The binder covers a surface of the bacterial DNA repair protein RadC made up of two helical stretches, a short strand and neighboring loops. Acidic side chains lie there alongside a few basic and hydrophobic ones.

Target sequence: MSDNTTIEPSPSLAEVKLSYKSKKPTGSFPQVTSPDEAEQVLRQVWNNDHIQLREEFVVLLLNNNKHCIGWSKISSGGTTATIVDPSAIFQVALLANATSIVVAHNHPSGNLDPSKADKTLTQRIKKSGDMLGITLEDHIILTADGYVSFRAKGLL

Starting nanobody sequence: EVQLLESGGGLVQPGGSLRLSCAASGRTFSLSAMGWFRQAPGKGREFVATIRWSFGRTYYGDSVKGRFTISRDNSKNTAYLQMNSLRAEDTAVYYCAAQERYGGSLRLEEYMAYWGQGTQVTVSS

Predicted structure:
Amino acid sequence: MSDNTTIEPSPSLAEVKLSYKSKKPTGSFPQVTSPDEAEQVLRQVWNNDHIQLREEFVVLLLNNNKHCIGWSKISSGGTTATIVDPSAIFQVALLANATSIVVAHNHPSGNLDPSKADKTLTQRIKKSGDMLGITLEDHIILTADGYVSFRAKGLL
Amino acid sequence: EVQLLESGGGLVQPGGSLRLSCAASGRTFSLSAMGWFRQAPGKGREFVATIRWSFGRTYYGDSVKGRFTISRDNSKNTAYLQMNSLRAEDTAVYYCAAQERYGGSLRLEEYMAYWGQGTQVTVSS
């Protein structure tokens, strides 16, 4: 049997590189320091045709100065609170070098009351973020005509 | 606590205009939104308009869209409702209302924490 196999260290090995590039200066990005500011940014990035159609889950990515440097839609359709994995949230947060996040989901029905599943998911995200040094600033429930802030209601 | 002082109501002919004011006093830093609801005799309260305090995002009832404009002046803690092209059906007591920083629906009265005493608007020829 042949036993003399040599593995070349490069270029056959995958190299993972990280990059983030913005077309605008960081200071021009919106600041998110309150629930009302979070709602404003969320409504700019949310597909308005989906707010009353299906549940979606979004993360806003914040730097140390609370500027929103990015956002990502994490899930679409179904019961978003039960199928959202914190690892999907923190993948984008770590890659963007965010120091804090705001998470949000919509209730197509217009019901603003947080479910038990929403509360449980929020605590899981908070604990995961604390371990990674990424603060969960708020969880926003968005409807067509309003919002609720977990932070402002004392749920976070 | 927040107190709301309304003004600007009165009698006007159809097609005319009125401007309502609602001045907030007290712990106004706790407010997220202000607006108006109205109640005609024998009817429930109807949503008219609200404005988000921080950014000025506005919401209007279907019956007043295009005719009424809500605005605010944060330096005076005052919201304004400009009512144009008034009709007989606009006759009602107009109540200023305000919402706490919790958020909530901007169209539903159960999410309003503070209420004014009301001002009569009468549209009649």

Residues are numbered sequentially along each chain, without an antibody numbering scheme. Mutated positions always belong to the binder, and each mutant is built from and compared with the incumbent, the best design so far. All structures and binding outcomes here are computed, not measured.

## Mutant 1

The mutations are S to R at position 54 in CDR2, and R to D at position 101 and Y to A at position 102 in CDR3. The starting design cannot be placed reliably on the target, so the old contacts are unknown. The mutant's predicted grip is tighter than before, and it becomes the incumbent.

Binder R54 forms a salt bridge with target E37. Binder D101 hydrogen-bonds to target S34, Y147 and the backbone of D36, despite D36's like charge, while A102 grazes target Y147 and A152. Charge pairing and reduced bulk may both help, but no mutation is tested alone.

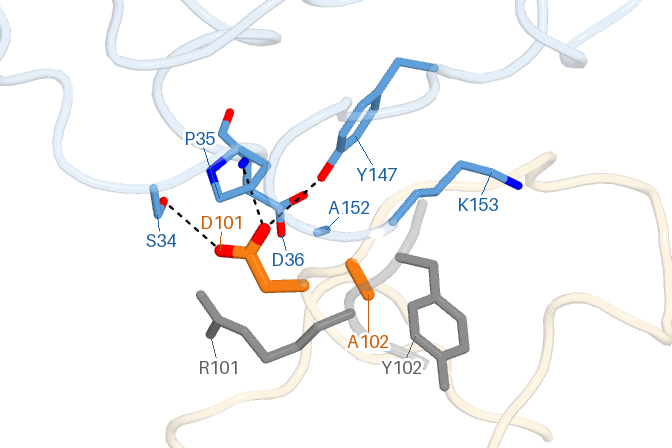
R to D at position 101 and Y to A at position 102, with old side chains gray, new ones orange, and target residues including S34, D36 and Y147 blue. Here and below, any dashes link polar atoms that lie close in one sampled model; a bond that most other predictions lack is treated as absent in the text.

## Mutant 2

This mutant carries F to V at position 55 and R to K at position 107. F55 rests against target E37 and Q40, and R107 forms a salt bridge with target D145. The model suggests that the pair loosens binding, so the incumbent stays. No reliable placement emerges. Both replacements are smaller and may lose contact in this setting.

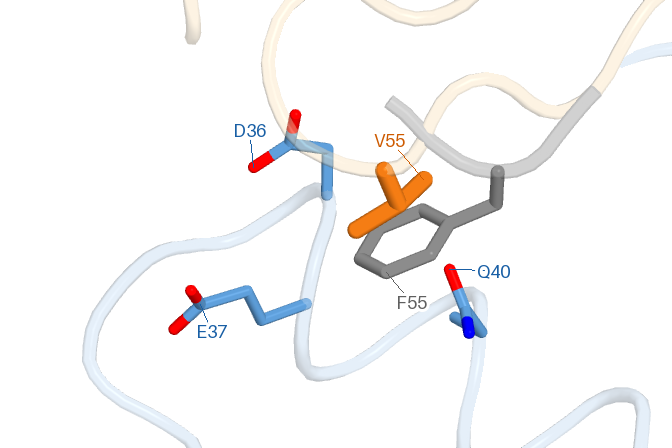
F to V at position 55, near target D36, E37 and Q40.

## Mutant 3

The mutations are Y to L at position 59, G to A at position 104 and S to L at position 105. Y59 lies against target D145, G104 makes a backbone hydrogen bond with target Y147, and S105 skims target L112, D145 and G146. The set is predicted to be strongly detrimental to binding and is dropped. The pose becomes uncertain, perhaps because added bulk keeps CDR3 off the target strand.

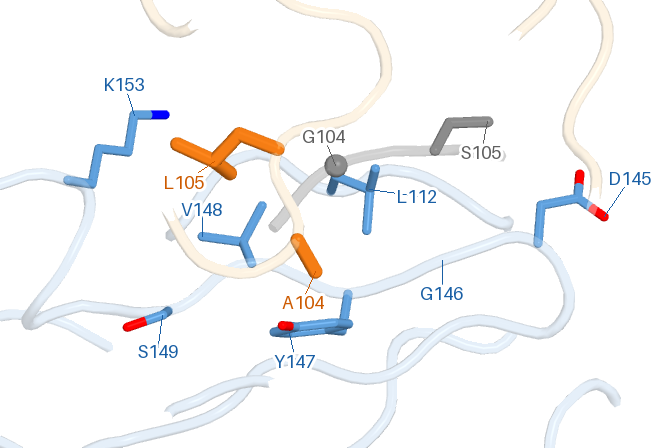
G to A at position 104 and S to L at position 105, beside target L112 and D145 through S149.

## Mutant 4

Here the mutations are S to T at position 32, F to I at position 55 and D to N at position 101. S32 hydrogen-bonds to target D36, F55 contacts target E37 and Q40, and D101 hydrogen-bonds to target S34, D36 and Y147. The predicted grip loosens sharply, and the incumbent stands. The complex is unresolved. Removing the like charge beside target D36 is insufficient here, possibly because N alters the hydrogen bonding or the branched replacements fit poorly.

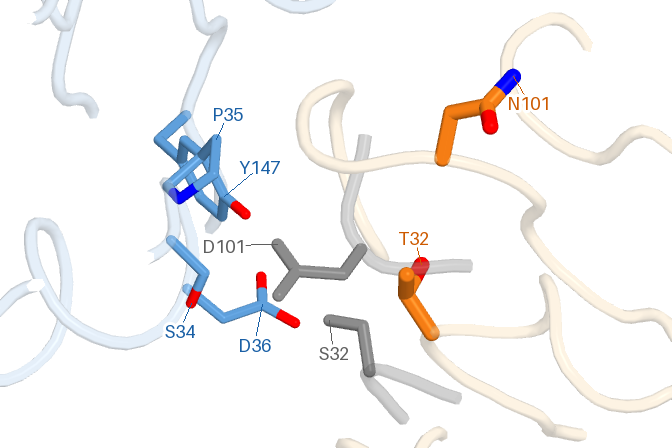
D to N at position 101 and S to T at position 32, with target S34, P35, D36 and Y147.

## Mutant 5

This mutant combines R to K at position 54, Y to H at position 59 and E to D at position 100. R54 pairs with target E37, Y59 touches target D145, and E100 has no consistent partner. The computed grip is tighter than before, making this the incumbent.

K54 keeps the salt bridge, H59 makes no lasting contact, and D100 brushes target Y147. Binder A102 gains a backbone hydrogen bond with target S149 and settles against A152. Binder D101 trades its hydrogen bonds with target S34 and D36 for contact with P35, and binder R52 loses a salt bridge with target D36. Better seating of CDR3 along the strand may outweigh these losses.

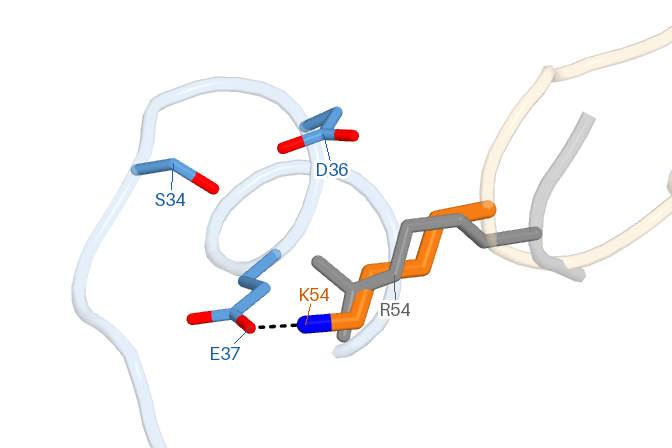
R to K at position 54, near target S34, D36 and E37.

## Mutant 6

The mutations are D to E at position 101, G to L at position 104 and L to M at position 106. D101 contacts target P35, while G104 and L106 bond backbone to backbone with target Y147 and D145, respectively. Modeling suggests much looser binding, and the mutant is set aside. It has no dependable pose, plausibly because leucine cannot fit where glycine approaches the strand.

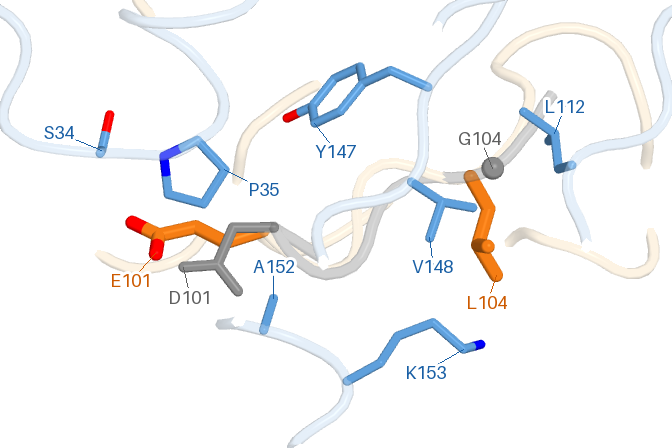
G to L at position 104 and D to E at position 101, with target P35, L112 and Y147.

## Mutant 7

This mutant pairs F to I at position 55 with Y to D at position 111. F55 lies against target E37 and Q40, and Y111 against target L112. The pair is predicted to be highly detrimental to binding and is not kept. I55 retains Q40 but loses E37, and D111 only grazes L112. Binder R57 gains a salt bridge with target E39, which apparently does not offset the lost packing.

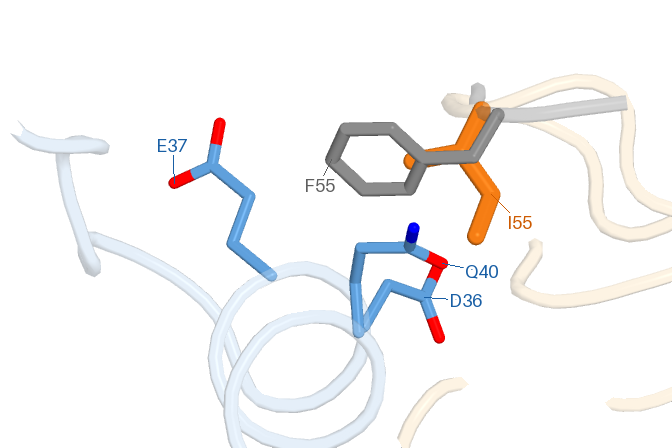
F to I at position 55, near target D36, E37 and Q40.

## Mutant 8

The mutations are K to L at position 54, F to M at position 55 and Y to L at position 111. K54 pairs with target E37, F55 touches target E37 and Q40, and Y111 touches target L112. The modeled grip loosens greatly, leaving the incumbent unchanged. Placement is unreliable. Leucine cannot pair with a carboxylate, so the lost charge at position 54 is one likely contributor.

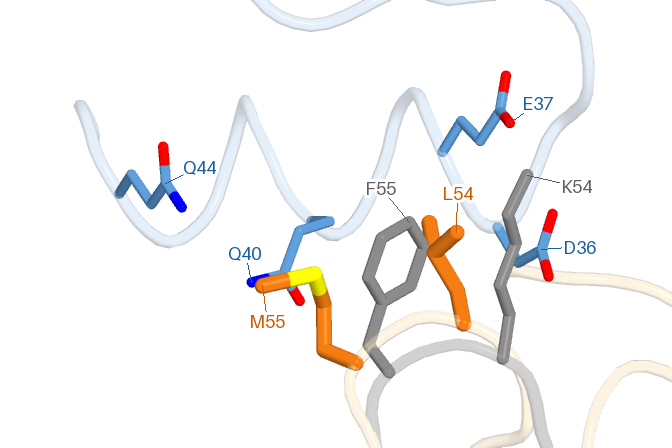
F to M at position 55 and K to L at position 54, overlaid on the incumbent's pose near target D36, E37 and Q40.

## Mutant 9

Here the mutations are A to L at position 102 and Y to V at position 111. A102 bonds to the backbone of target S149 and sits against A152, while Y111 contacts target L112. The predicted grip is far looser than before, and neither mutation is retained. No clear pose remains. The space beside target A152 may suit only a small side chain.

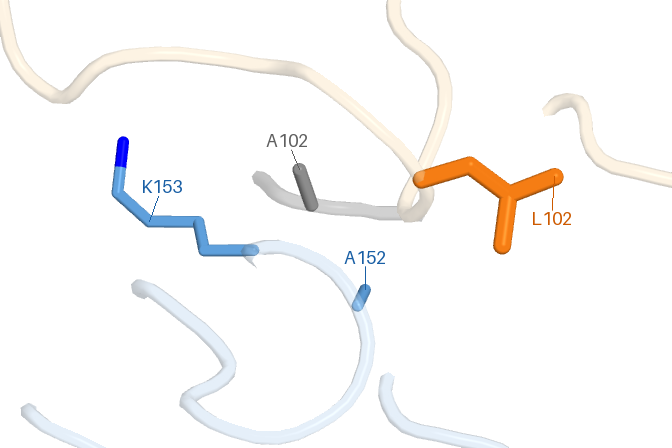
A to L at position 102, overlaid on the incumbent's pose beside target A152 and K153.

## Mutant 10

This mutant carries R to K at position 107 and Y to D at position 111. R107 forms a salt bridge with target D145, and Y111 rests on target L112. The modeled complex suggests that the pair tightens binding, and it becomes the incumbent.

K107 preserves the salt bridge, D111 only brushes L112, and binder R57 gains a salt bridge with target E39. Mutant 7 shares the last two features, so the difference presumably lies in keeping F55, introducing K107, or both. Each mutation has already appeared in a rejected mutant, suggesting that its partners matter.

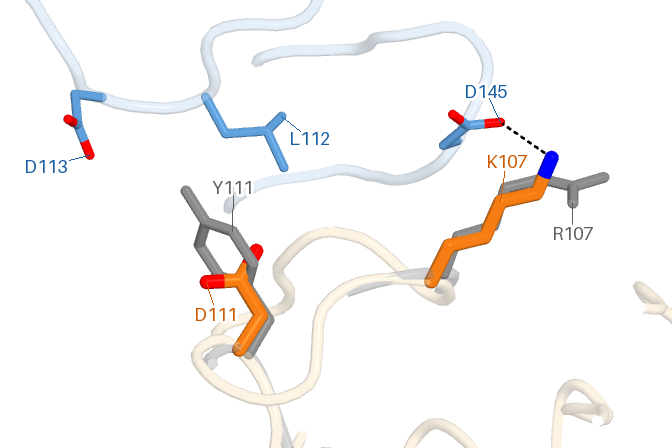
R to K at position 107 and Y to D at position 111, with target L112, D113 and D145.

## Mutant 11

The mutations are W to V at position 53, A to Y at position 102 and S to V at position 105. W53 has no persistent contact, A102 engages target S149 and A152, and S105 skims target L112, D145 and G146. The set is predicted to harm binding severely and is discarded. The pose is indeterminate, consistent with crowding at position 102, though W53 might also support CDR2's shape.

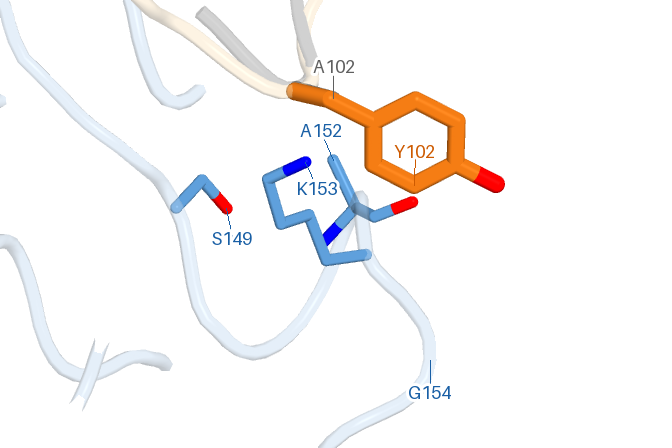
A to Y at position 102, overlaid on the incumbent's pose near target S149, A152 and K153.

## Mutant 12

This mutant combines S to R at position 32, G to K at position 103 and G to L at position 104. S32 hydrogen-bonds to target D36 and Y147, which G103 grazes and G104 binds through the backbone. The computed grip loosens markedly, so the incumbent holds. The model cannot place the mutant reliably. Large side chains probably obstruct the close approach to target Y147.

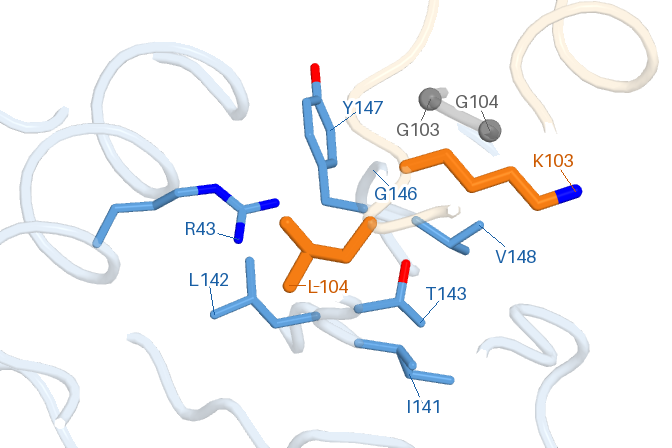
G to L at position 104 and G to K at position 103, overlaid on the incumbent's pose near target R43, G146, Y147 and V148.

## Mutant 13

The mutations are L to N at position 31 and K to N at position 54. L31 lightly touches target D36, and K54 pairs with target E37. The expected grip is much looser than before, and the mutant is dropped. Its pose is uncertain. Asparagine is polar but uncharged, so it probably cannot replace the salt bridge.

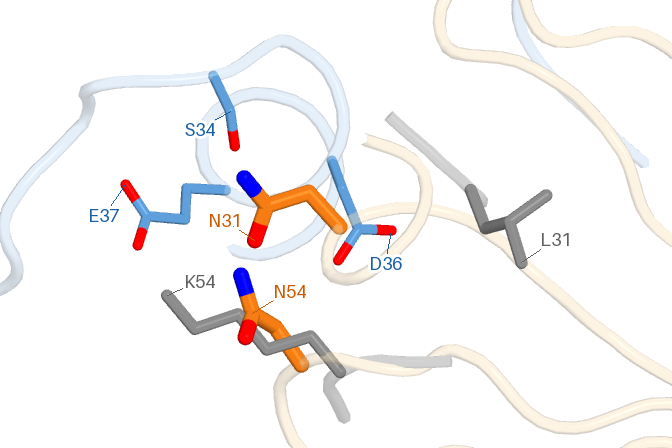
K to N at position 54 and L to N at position 31, with target S34, D36 and E37.

## Mutant 14

Here the mutations are L to K at position 31 and S to F at position 105. L31 grazes target D36, and S105 grazes target L112, D145 and G146. The model suggests that binding loosens greatly, and the incumbent remains. No trustworthy complex results. Although lysine could complement target D36, a ring at position 105 may push CDR3 away.

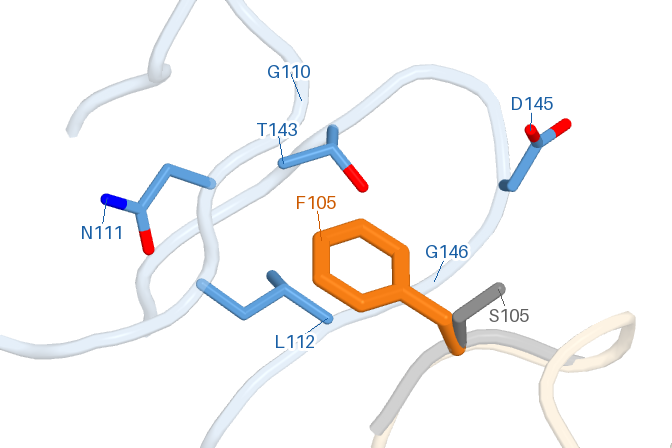
S to F at position 105, overlaid on the incumbent's pose near target L112, D145 and G146.

## Mutant 15

This mutant carries R to V at position 52, K to R at position 54 and G to L at position 104. R52 pairs with target E39 and lies against Y147, K54 pairs with target E37, and G104 bonds to target Y147's backbone. The set is predicted to be very detrimental to binding and is rejected. Placement is again unclear. Mutant 1 accommodates R54, so losing R52 or enlarging G104 is the likelier cause.

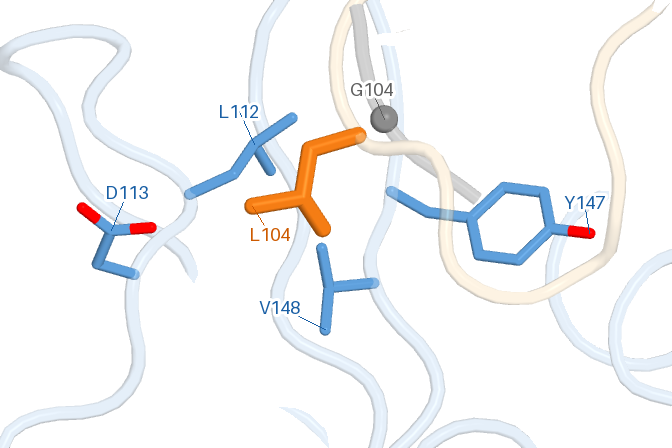
G to L at position 104, overlaid on the incumbent's pose near target L112, Y147 and V148.

## Mutant 16

The mutations are S to F at position 32, D to A at position 101 and A to F at position 102. S32 hydrogen-bonds to target D36 and Y147, D101 engages target P35 and Y147, and A102 meets target S149 and A152. The predicted grip loosens steeply, and the incumbent is kept. No pose is well supported, perhaps because rings replace small, closely fitted residues.

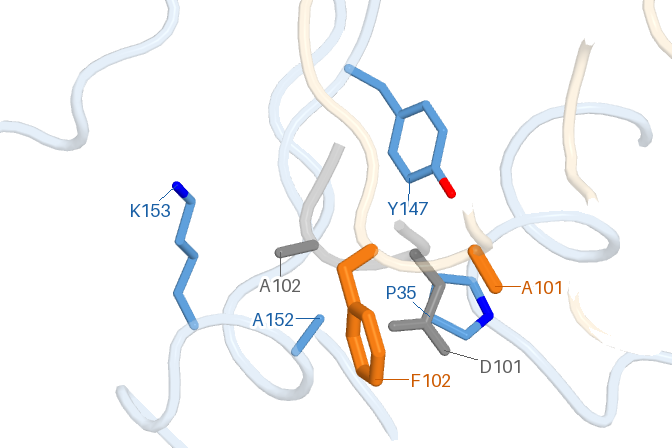
A to F at position 102 and D to A at position 101, with target P35, Y147, A152 and K153.

## Mutant 17

This mutant combines K to S at position 54, A to Y at position 102 and K to R at position 107. K54 and K107 pair with target E37 and D145, respectively, and A102 meets target S149 and A152. The modeled grip is far looser than before, so these returns to starting residues are discarded. The complex is unresolved. Earlier incumbents accommodate R107, which points toward lost charge at position 54 or bulk at position 102.

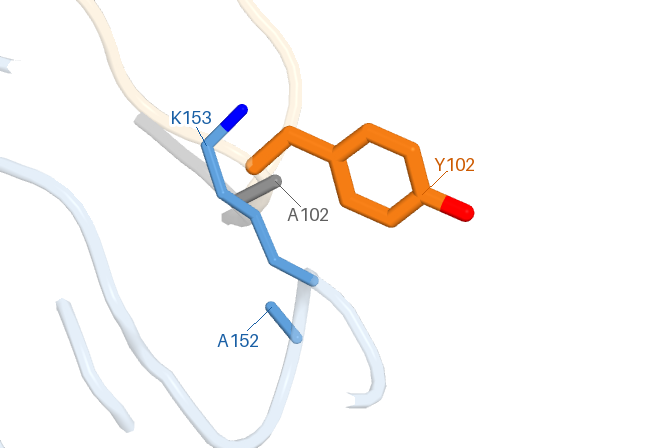
A to Y at position 102, beside target A152 and K153.

## Mutant 18

The mutations are K to R at position 54, F to V at position 55 and E to P at position 109. K54 pairs with target E37, F55 rests against target D36, E37 and Q40, and E109 has no regular partner. The modeled complex suggests tighter binding, and this mutant becomes the incumbent.

R54 now lies against target S34 and D36, forming a salt bridge and a backbone hydrogen bond with D36. V55 retains target E37 and Q40, P109 makes no stable contact, and binder D101 sits near target D36's like charge. Valine, also present in the rejected mutant 2, may here leave room for arginine to reach D36. Proline could stiffen CDR3, but neither effect is isolated.

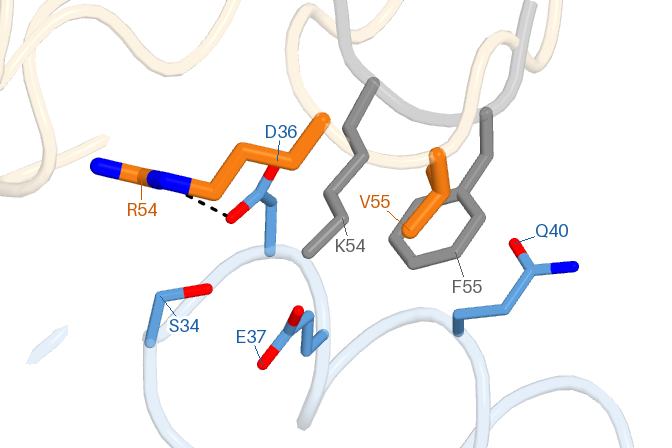
F to V at position 55 and K to R at position 54, with target S34, D36, E37 and Q40.

## What the predictions favor

Mutant 18 is the best design overall, carrying forward changes from mutants 1, 5 and 10. Its interface is modeled with confidence, and its predicted binding is far better than that of the start.

Final sequence: EVQLLESGGGLVQPGGSLRLSCAASGRTFSLSAMGWFRQAPGKGREFVATIRWRVGRTHYGDSVKGRFTISRDNSKNTAYLQMNSLRAEDTAVYYCAAQDDAGGSLKLPEDMAYWGQGTQVTVSS

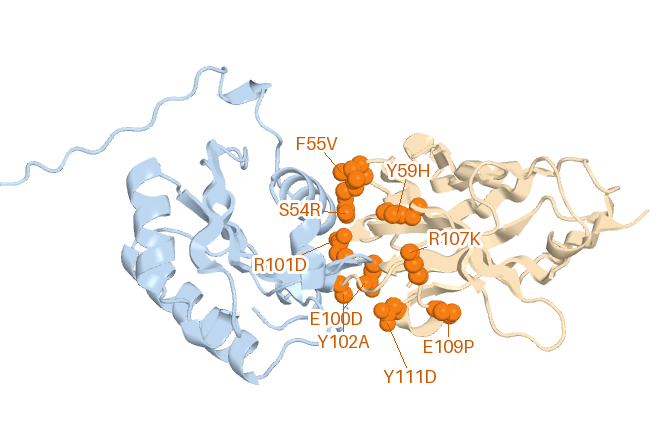
The final complex, with the target pale blue, the binder pale orange and side chains that differ from the start as orange spheres.

The predictions favor positive side chains facing the target's acidic residues: R or K at binder position 54 for D36 or E37, R52 and R57 for E39, and K or R at position 107 for D145. Binder R57 also hydrogen-bonds to target Q40, despite the nearby positive R43. Position 55 covers target E37 and Q40 with F or, in the final context, V.

They also favor a CDR3 that lies close along the target strand, with backbone hydrogen bonds from binder A102, G104 and L106 to target S149, Y147 and D145, respectively. Binder D101 rests on target P35, and both it and the small S32 hydrogen-bond to target Y147.

The changes to avoid are larger side chains at binder positions 32 and 102 through 105, replacement of D101, loss of positive charge at positions 52 or 54, and I or M at position 55. Every mutant with such a change has much weaker predicted binding, although each carries other mutations that may share the responsibility.